# Substitutions in a minibinder against a class II aldolase/adducin family protein

The target was a class II aldolase/adducin family protein from unclassified Candidatus Bipolaricaulota.

Target sequence: MCSPEKVIETARRMAELELVLGSYGNVSCRRRGQADQIQILITPAGLDYSSMEPEDIVLLDPTGRRLTGRREPSSEFRLHLAIYRAREDVRAIVHAHGVHALALSLIASELPPITEEMEHSLGGPVPVAPYAPAGSQELADQAAEILRKGGRALILSRHGLVGLGEDLEEALLICRLVERGARIYLLARR

Starting binder sequence: SKKEMLEKRIAGLFFKDDKVLALTNFQLAKTSDKKQRKQIKKDARNMRKPLYKLIDKLEEEIKKL

In silico complex, binder last:
Amino acid sequence: MCSPEKVIETARRMAELELVLGSYGNVSCRRRGQADQIQILITPAGLDYSSMEPEDIVLLDPTGRRLTGRREPSSEFRLHLAIYRAREDVRAIVHAHGVHALALSLIASELPPITEEMEHSLGGPVPVAPYAPAGSQELADQAAEILRKGGRALILSRHGLVGLGEDLEEALLICRLVERGARIYLLARR
Amino acid sequence: SKKEMLEKRIAGLFFKDDKVLALTNFQLAKTSDKKQRKQIKKDARNMRKPLYKLIDKLEEEIKKL
Repeated sequence: MCSPEKVIETARRMAELELVLGSYGNVSCRRRGQADQIQILITPAGLDYSSMEPEDIVLLDPTGRRLTGRREPSSEFRLHLAIYRAREDVRAIVHAHGVHALALSLIASELPPITEEMEHSLGGPVPVAPYAPAGSQELADQAAEILRKGGRALILSRHGLVGLGEDLEEALLICRLVERGARIYLLARR
Repeated sequence: SKKEMLEKRIAGLFFKDDKVLALTNFQLAKTSDKKQRKQIKKDARNMRKPLYKLIDKLEEEIKKL
């Protein structure tokens, strides 16, 4: 389900799983509202996950116009919007800052599927996008272009990773698989 | 179709939820008193809980189709 409570729960689980430092990640999901209006629920900028409440979650339309919410959306909302526009099948996005995915991005152009579970769940190798500044439209456009071709994850050079899903649980699981795979890759290279 | 009718009901419940959160945000913007803010948030949770209980039921019905 895409709800403010599920977004908050997912962000807290991401932090508990050490996929971010503090609250530096961001989480969104997409749902249909009345008259087929698309609604995107996203974490706000600059708010600790432990203090976050349902009324703090920001609702956007697909163009990024705020529908409800008193807070600014995550500074990386452009990344989320661009991916949703590129992929109709994606209903949830988790953007994490995993240390091993970051480290891999410094030395490789992709994360190969290391296990059969990774190949099945990730849909192939996970590409590493070129560097672009966090929060920029350039980063968002590059990520969308790569993900338009398929896949369920993307590593962002010198930044972090995104996991995609049909729901928030799947999107978070994808991030966990990428981070685990990156760790294994780095250990195996030694 | 039955699936389409259930999806429209869910969208209507999301619309009601959006209105509750919008009202909550409006009320919080006008109130600095901690006790009043806590009550505003509690009232919002009480209004929203039955909406999500029904949404969960309808989503399970769709999965059975």

All structures and effects described here came from computation, not experiment.

## The first helix against the target's strands and loops

The first mutant combined Asp18Thr and Leu21Tyr and was predicted to bind better than the starting design. Leu21 had rested against the target's Pro54 and Glu55. The larger tyrosine also reached Pro4, Leu59 and Thr68, and hydrogen-bonded to the target backbone at Pro54, Glu55 and Ile57. Thr18 kept a hydrogen bond to target Gln39 and replaced the salt bridge to Arg31 with a hydrogen bond, while the binder's Asp17 took over the charge pairing. Neither substitution could be credited alone, and both were carried forward in the incumbent, the best design so far.

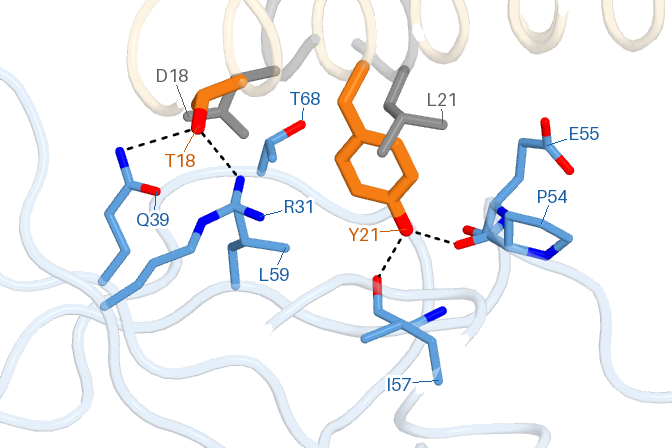
Leu21Tyr and Asp18Thr, with old side chains in gray, new ones in orange, and target residues including Arg31, Gln39, Pro54 and Ile57 in blue. In every panel, a dashed line is a polar contact in that particular model; the text goes by what most predictions agree on, which may be fewer bonds.

With Phe14Tyr, predicted binding was stronger, and the substitution joined the incumbent. The ring stayed against target Arg31 and gave up its contact with Met1, but gained a hydrogen bond to the backbone of Cys2. The binder's Glu59 also bonded to the backbone of target Met1. The added hydroxyl probably helped by giving an already seated ring a polar anchor.

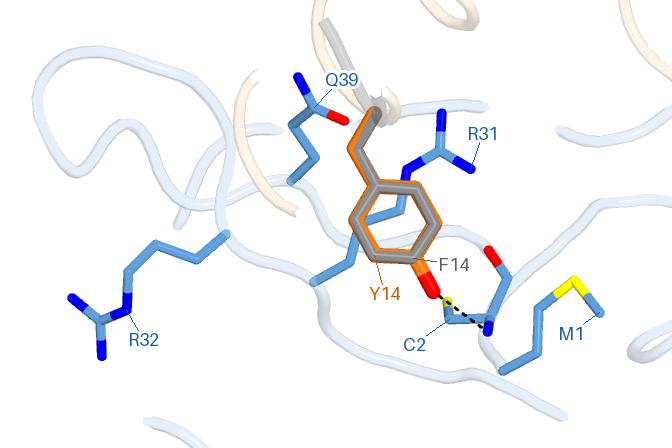
Phe14Tyr beside target Met1, Cys2 and Arg31.

Tyr14Glu with Tyr21Ile ranked far lower than the incumbent. Glu14 stayed against target Arg31 and hydrogen-bonded to it and to Arg32, but lost Cys2. Ile21 touched only target Pro4, and the binder's Arg45 lost Pro54 and Glu55 of the target. Isoleucine, short and without a hydroxyl, seemed a poor stand-in for tyrosine, though its share of the loss was not isolated.

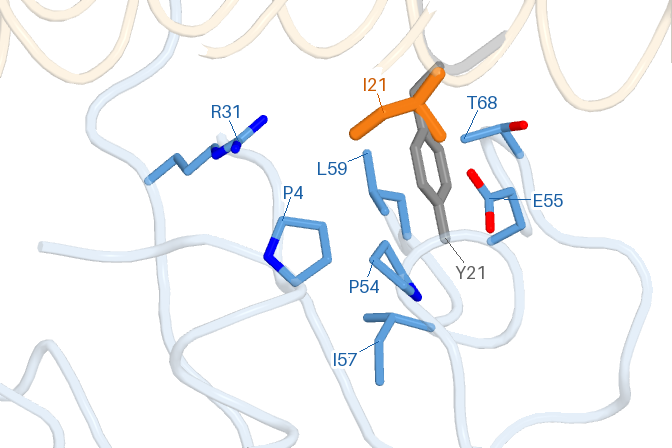
Tyr21Ile among target Pro4, Pro54, Glu55, Ile57, Leu59 and Thr68.

The predicted effect of Asn25Asp was negative. Asn25 had hydrogen-bonded to target Thr68, whereas the aspartate lay against Arg70 without forming a salt bridge, and Tyr21 lost its packing against target Pro54. An amide can donate a hydrogen bond and a carboxylate cannot, which may explain the preference.

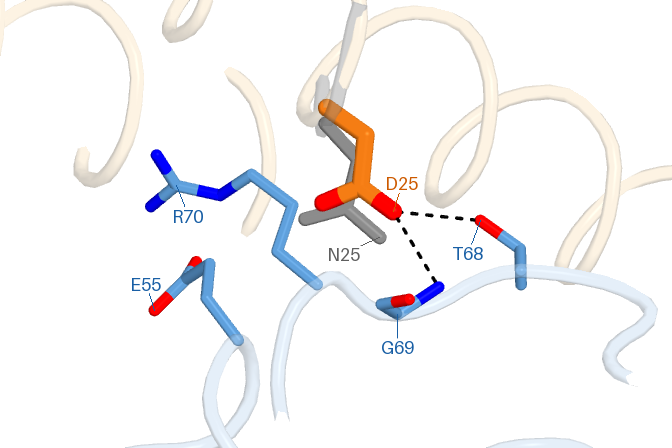
Asn25Asp near target Thr68, Gly69 and Arg70.

The mutant carrying Tyr14Asp and Phe15Glu was predicted to bind much worse. The acids still touched target Arg31 and Gln34, respectively, but the bond to Cys2 disappeared and Tyr21 lost target Pro4. A new hydrogen bond from the binder's Tyr52 to target Glu5 apparently could not make up for these losses and the missing aromatic surface.

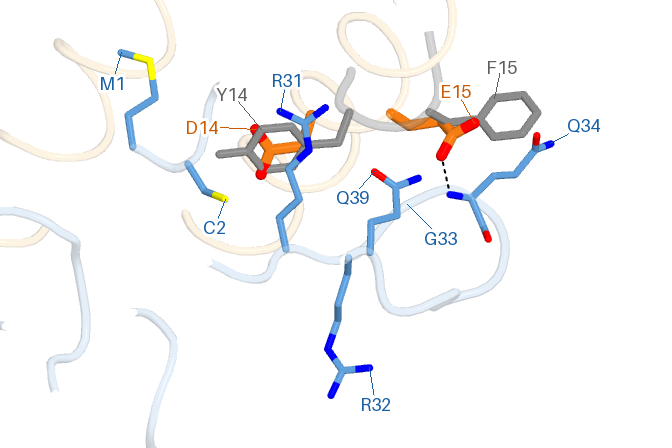
Tyr14Asp and Phe15Glu with target Cys2, Arg31 and Gln34.

Tyr14Trp with Phe15Ile was predicted to be very harmful. The binder could not be placed reliably, so there were no new contacts to interpret. Tryptophan is bulkier than tyrosine and lacks the hydroxyl suited to target Cys2, while isoleucine offers Gln34 no flat face. Either could have been responsible.

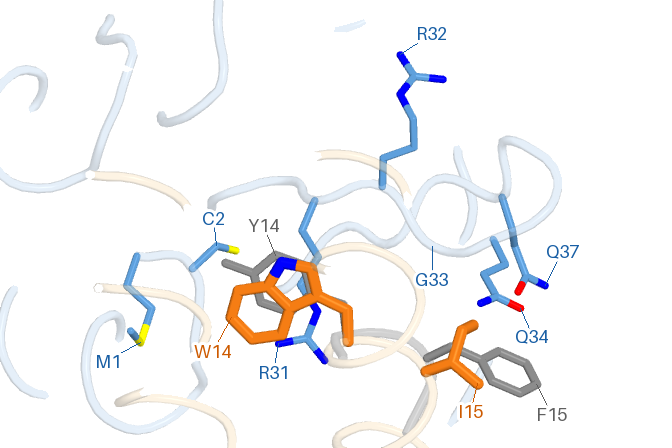
Tyr14Trp and Phe15Ile near target Cys2, Arg31, Gly33 and Gln34.

## Positions off the interface and the region around target Thr68

Met47Gln with Glu60Lys ranked higher, and this mutant became the incumbent. Both positions lay on the second helix, and neither made a lasting contact with the target before or after. The only gain was packing between the binder's Glu59 and target Met1, so the contacts did not really explain the result.

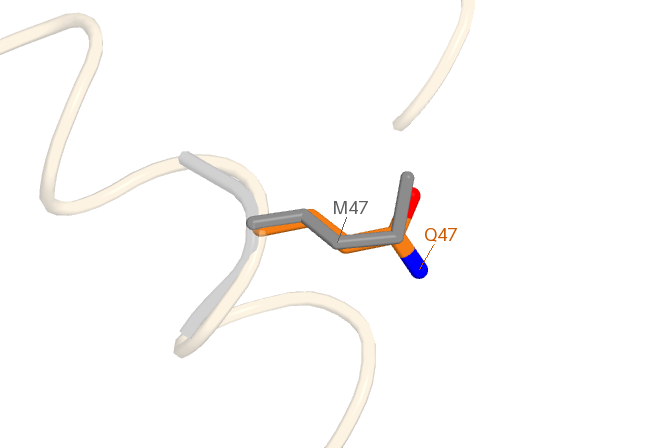
Met47Gln, with no target residue close enough to be drawn.

Predicted binding was weaker when Asn25Asp was paired with Lys30Gln. Position 30 had no persistent partner in either form. Asp25 again lost the hydrogen bond to target Thr68, this time settling against Gly69, while the binder's Arg48 picked up target Pro4. The earlier single substitution made the aspartate the likelier cause.

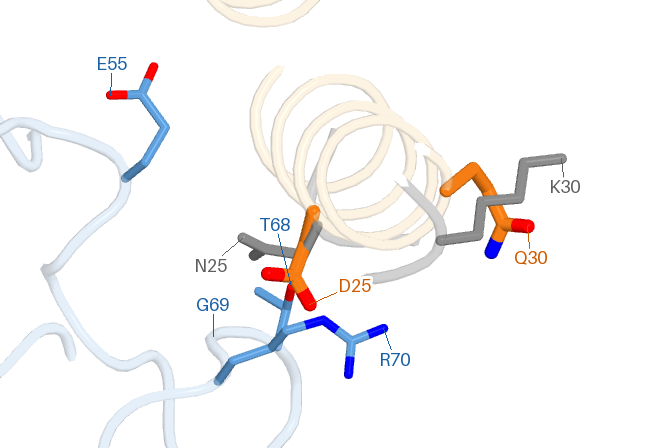
Asn25Asp and Lys30Gln with target Thr68, Gly69 and Arg70.

Asn25Ala with Tyr52Gln ranked far lower and gave no trustworthy model of the complex. Alanine had no side-chain group to bond with target Thr68, and glutamine removed the ring that had covered target Met1 and Ser3. Weakening both helices at once may have been too much.

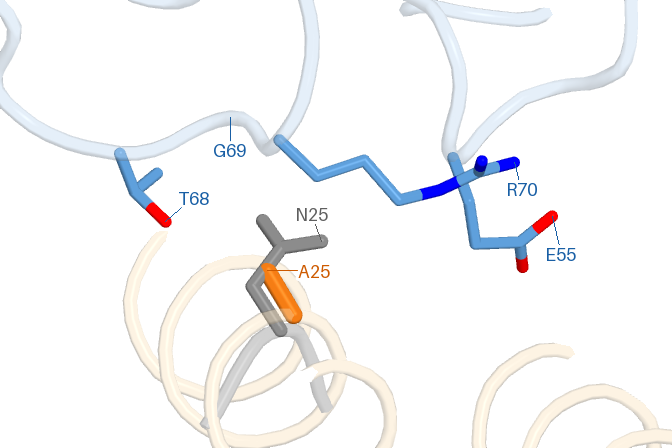
Asn25Ala laid onto the incumbent's pose, near target Thr68, Gly69 and Arg70.

For Tyr14Gln with Tyr21Asn, the predicted effect was strongly negative, and the binder's position was uncertain. Both amides could still form hydrogen bonds in principle. The result suggested that polarity alone was insufficient, and that the tyrosine rings supplied packing and the reach to the target backbone at Cys2, Pro54 and Ile57.

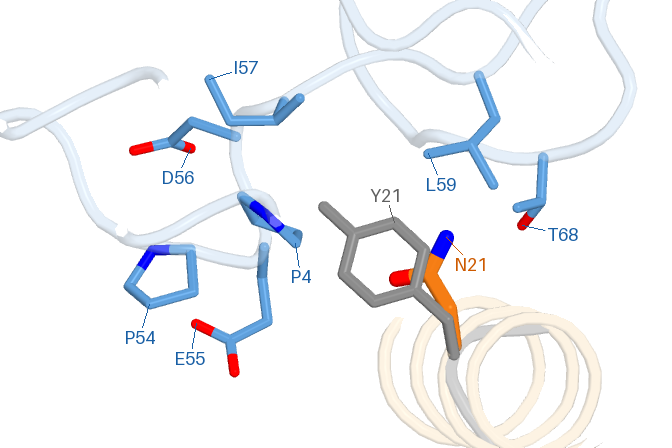
Tyr21Asn overlaid on the incumbent's pose, among target Pro4, Pro54, Ile57 and Leu59.

## The target's acidic patch, Arg31 and amino terminus

Leu28Met with Asp56Ser was predicted to bind far worse. Leu28 had leaned on target Glu55, whereas methionine met Arg70. Position 56 only grazed target Met1 in either form, but the neighbouring Ile55 lost its contact with that residue. Tyr21 gained a hydrogen bond to the backbone of target Glu55. These modest shifts did not readily account for so large a drop.

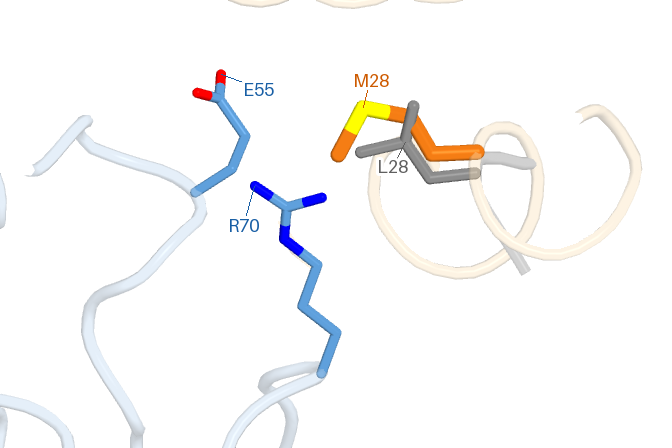
Leu28Met with target Glu55 and Arg70.

Arg45Leu and Arg48Lys together made predicted binding much weaker, and no dependable arrangement emerged. In the incumbent, Arg45 formed salt bridges with target Glu53 and Glu55 and lay against Pro54, while Arg48 bridged to Glu5 and Glu55. Leucine removed a charge facing this acidic patch. Lysine kept its charge but lacked the broad guanidinium group, which was probably better suited to spanning carboxylates.

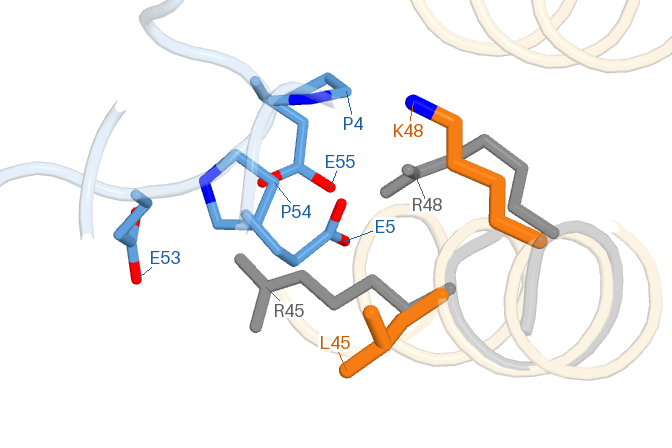
Arg45Leu and Arg48Lys laid onto the incumbent's pose, facing target Glu5, Glu53 and Glu55.

The combination of Tyr14Glu and Thr18Asp was predicted to be very harmful, and it left the binding geometry unresolved. It removed the tyrosine bonded to target Cys2 and the threonine bonded to Arg31 and Gln39. Asp18 had paired with Arg31 in the starting design, so the trouble may have been the lost ring, or the crowding of acids around the binder's Asp17.

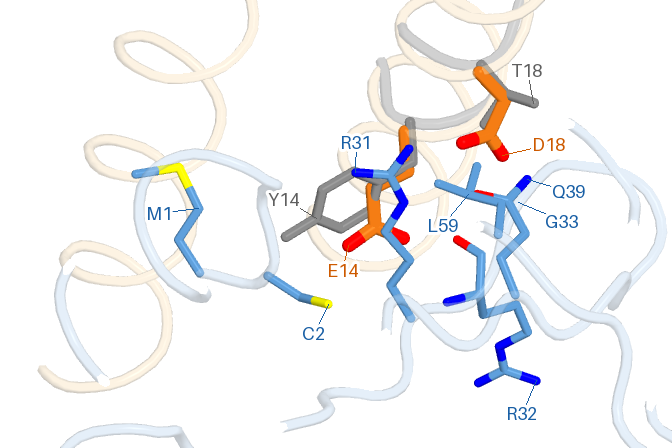
Thr18Asp and Tyr14Glu overlaid on the incumbent's pose, near target Cys2, Arg31 and Gln39.

Arg48Ala alone ranked far lower, with no reliable placement of the binder. Here the loss could be assigned to one position. The likeliest explanation was that the salt bridges to target Glu5 and Glu55, which alanine could not make, had held the second helix in place.

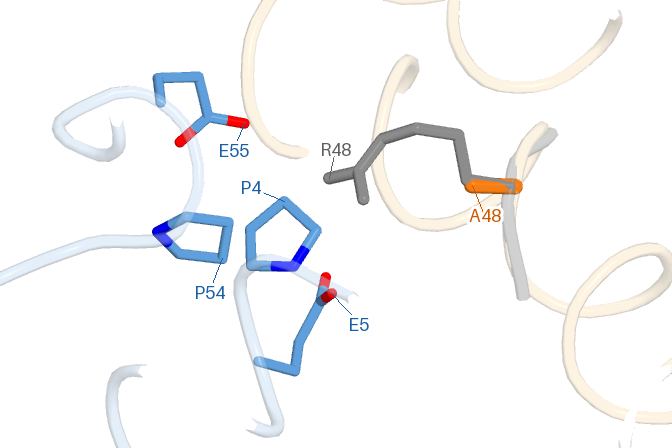
Arg48Ala laid onto the incumbent's pose, with target Pro4, Glu5, Pro54 and Glu55.

Much weaker binding was predicted for Tyr21Ala with Arg48His, and the modelled complex was too uncertain to read. Alanine stripped away the ring that had sat among target Pro4, Pro54 and Leu59. Histidine, shorter than arginine and mostly neutral, was unlikely to preserve the pairing with target Glu5 and Glu55.

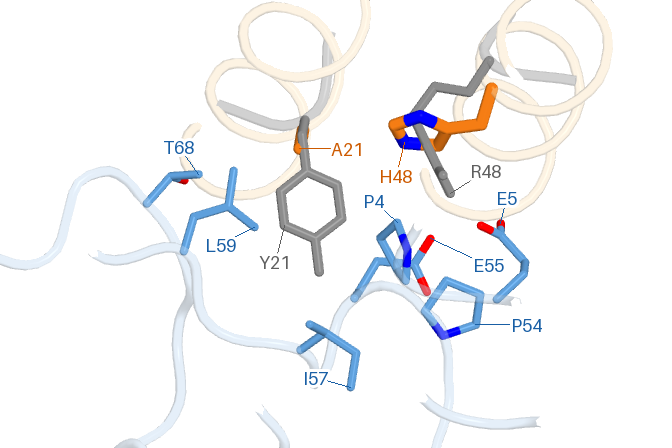
Tyr21Ala and Arg48His overlaid on the incumbent's pose, with target Pro4, Glu5, Pro54, Glu55 and Leu59.

Arg48Asn with Tyr52Asn had a strongly negative predicted effect. Asn48 found no stable partner, and Asn52 kept target Met1 but lost Ser3. Tyr21 exchanged its bonds to the target backbone at Pro54 and Ile57 for one to Glu5, and lost its packing against Glu55. Although Thr18 and Thr24 gained contacts with target Leu59 and Glu55, shortening side chains on the second helix seemed to unsettle the first.

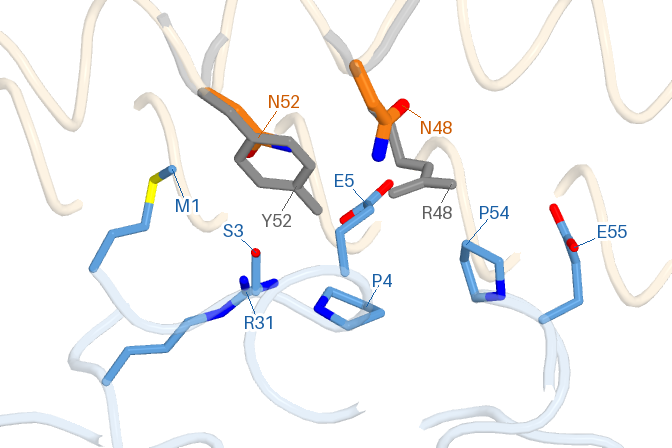
Tyr52Asn and Arg48Asn near target Met1, Ser3, Glu5 and Glu55.

## The whole interface

The best design carried Phe14Tyr, Asp18Thr, Leu21Tyr, Met47Gln and Glu60Lys. It ranked far higher than the starting design, and its interface was predicted with confidence.

Final binder sequence: SKKEMLEKRIAGLYFKDTKVYALTNFQLAKTSDKKQRKQIKKDARNQRKPLYKLIDKLEKEIKKL

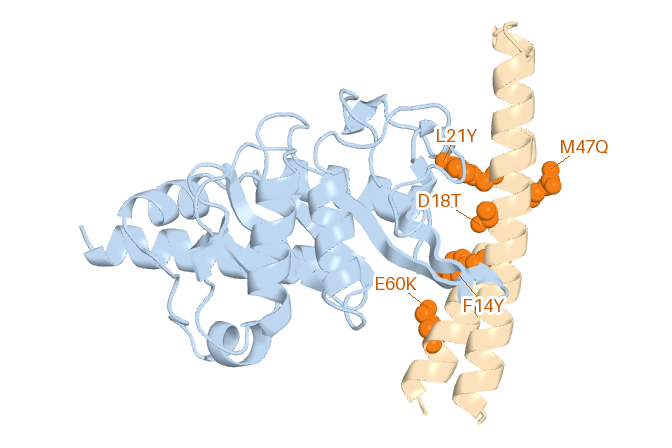
The final complex, with the target in pale blue, the binder in pale orange, and side chains that differ from the start as orange spheres.

On the first helix, the predictions favored tyrosines that both packed and bonded to the target backbone: Tyr14 at Arg31 and Cys2, and Tyr21 around Pro54 and Ile57. The evidence was cleanest at position 14, which was changed alone. Neutral polar side chains accompanied them, Thr18 at target Arg31 and Gln39 and Asn25 at Thr68, with Asp17 supplying a salt bridge and Phe15 and Leu28 adding packing.

On the second helix, the predictions favored long, positive side chains facing target Glu5, Glu53 and Glu55, clearly Arg48 and probably Arg45, along with Tyr52 and Ile55 against the target's amino terminus. They argued against an acid at position 25, against shortening Arg48, and, though only from paired substitutions, against replacing Tyr14 or Tyr21 with smaller side chains or putting an acid or tryptophan at position 14.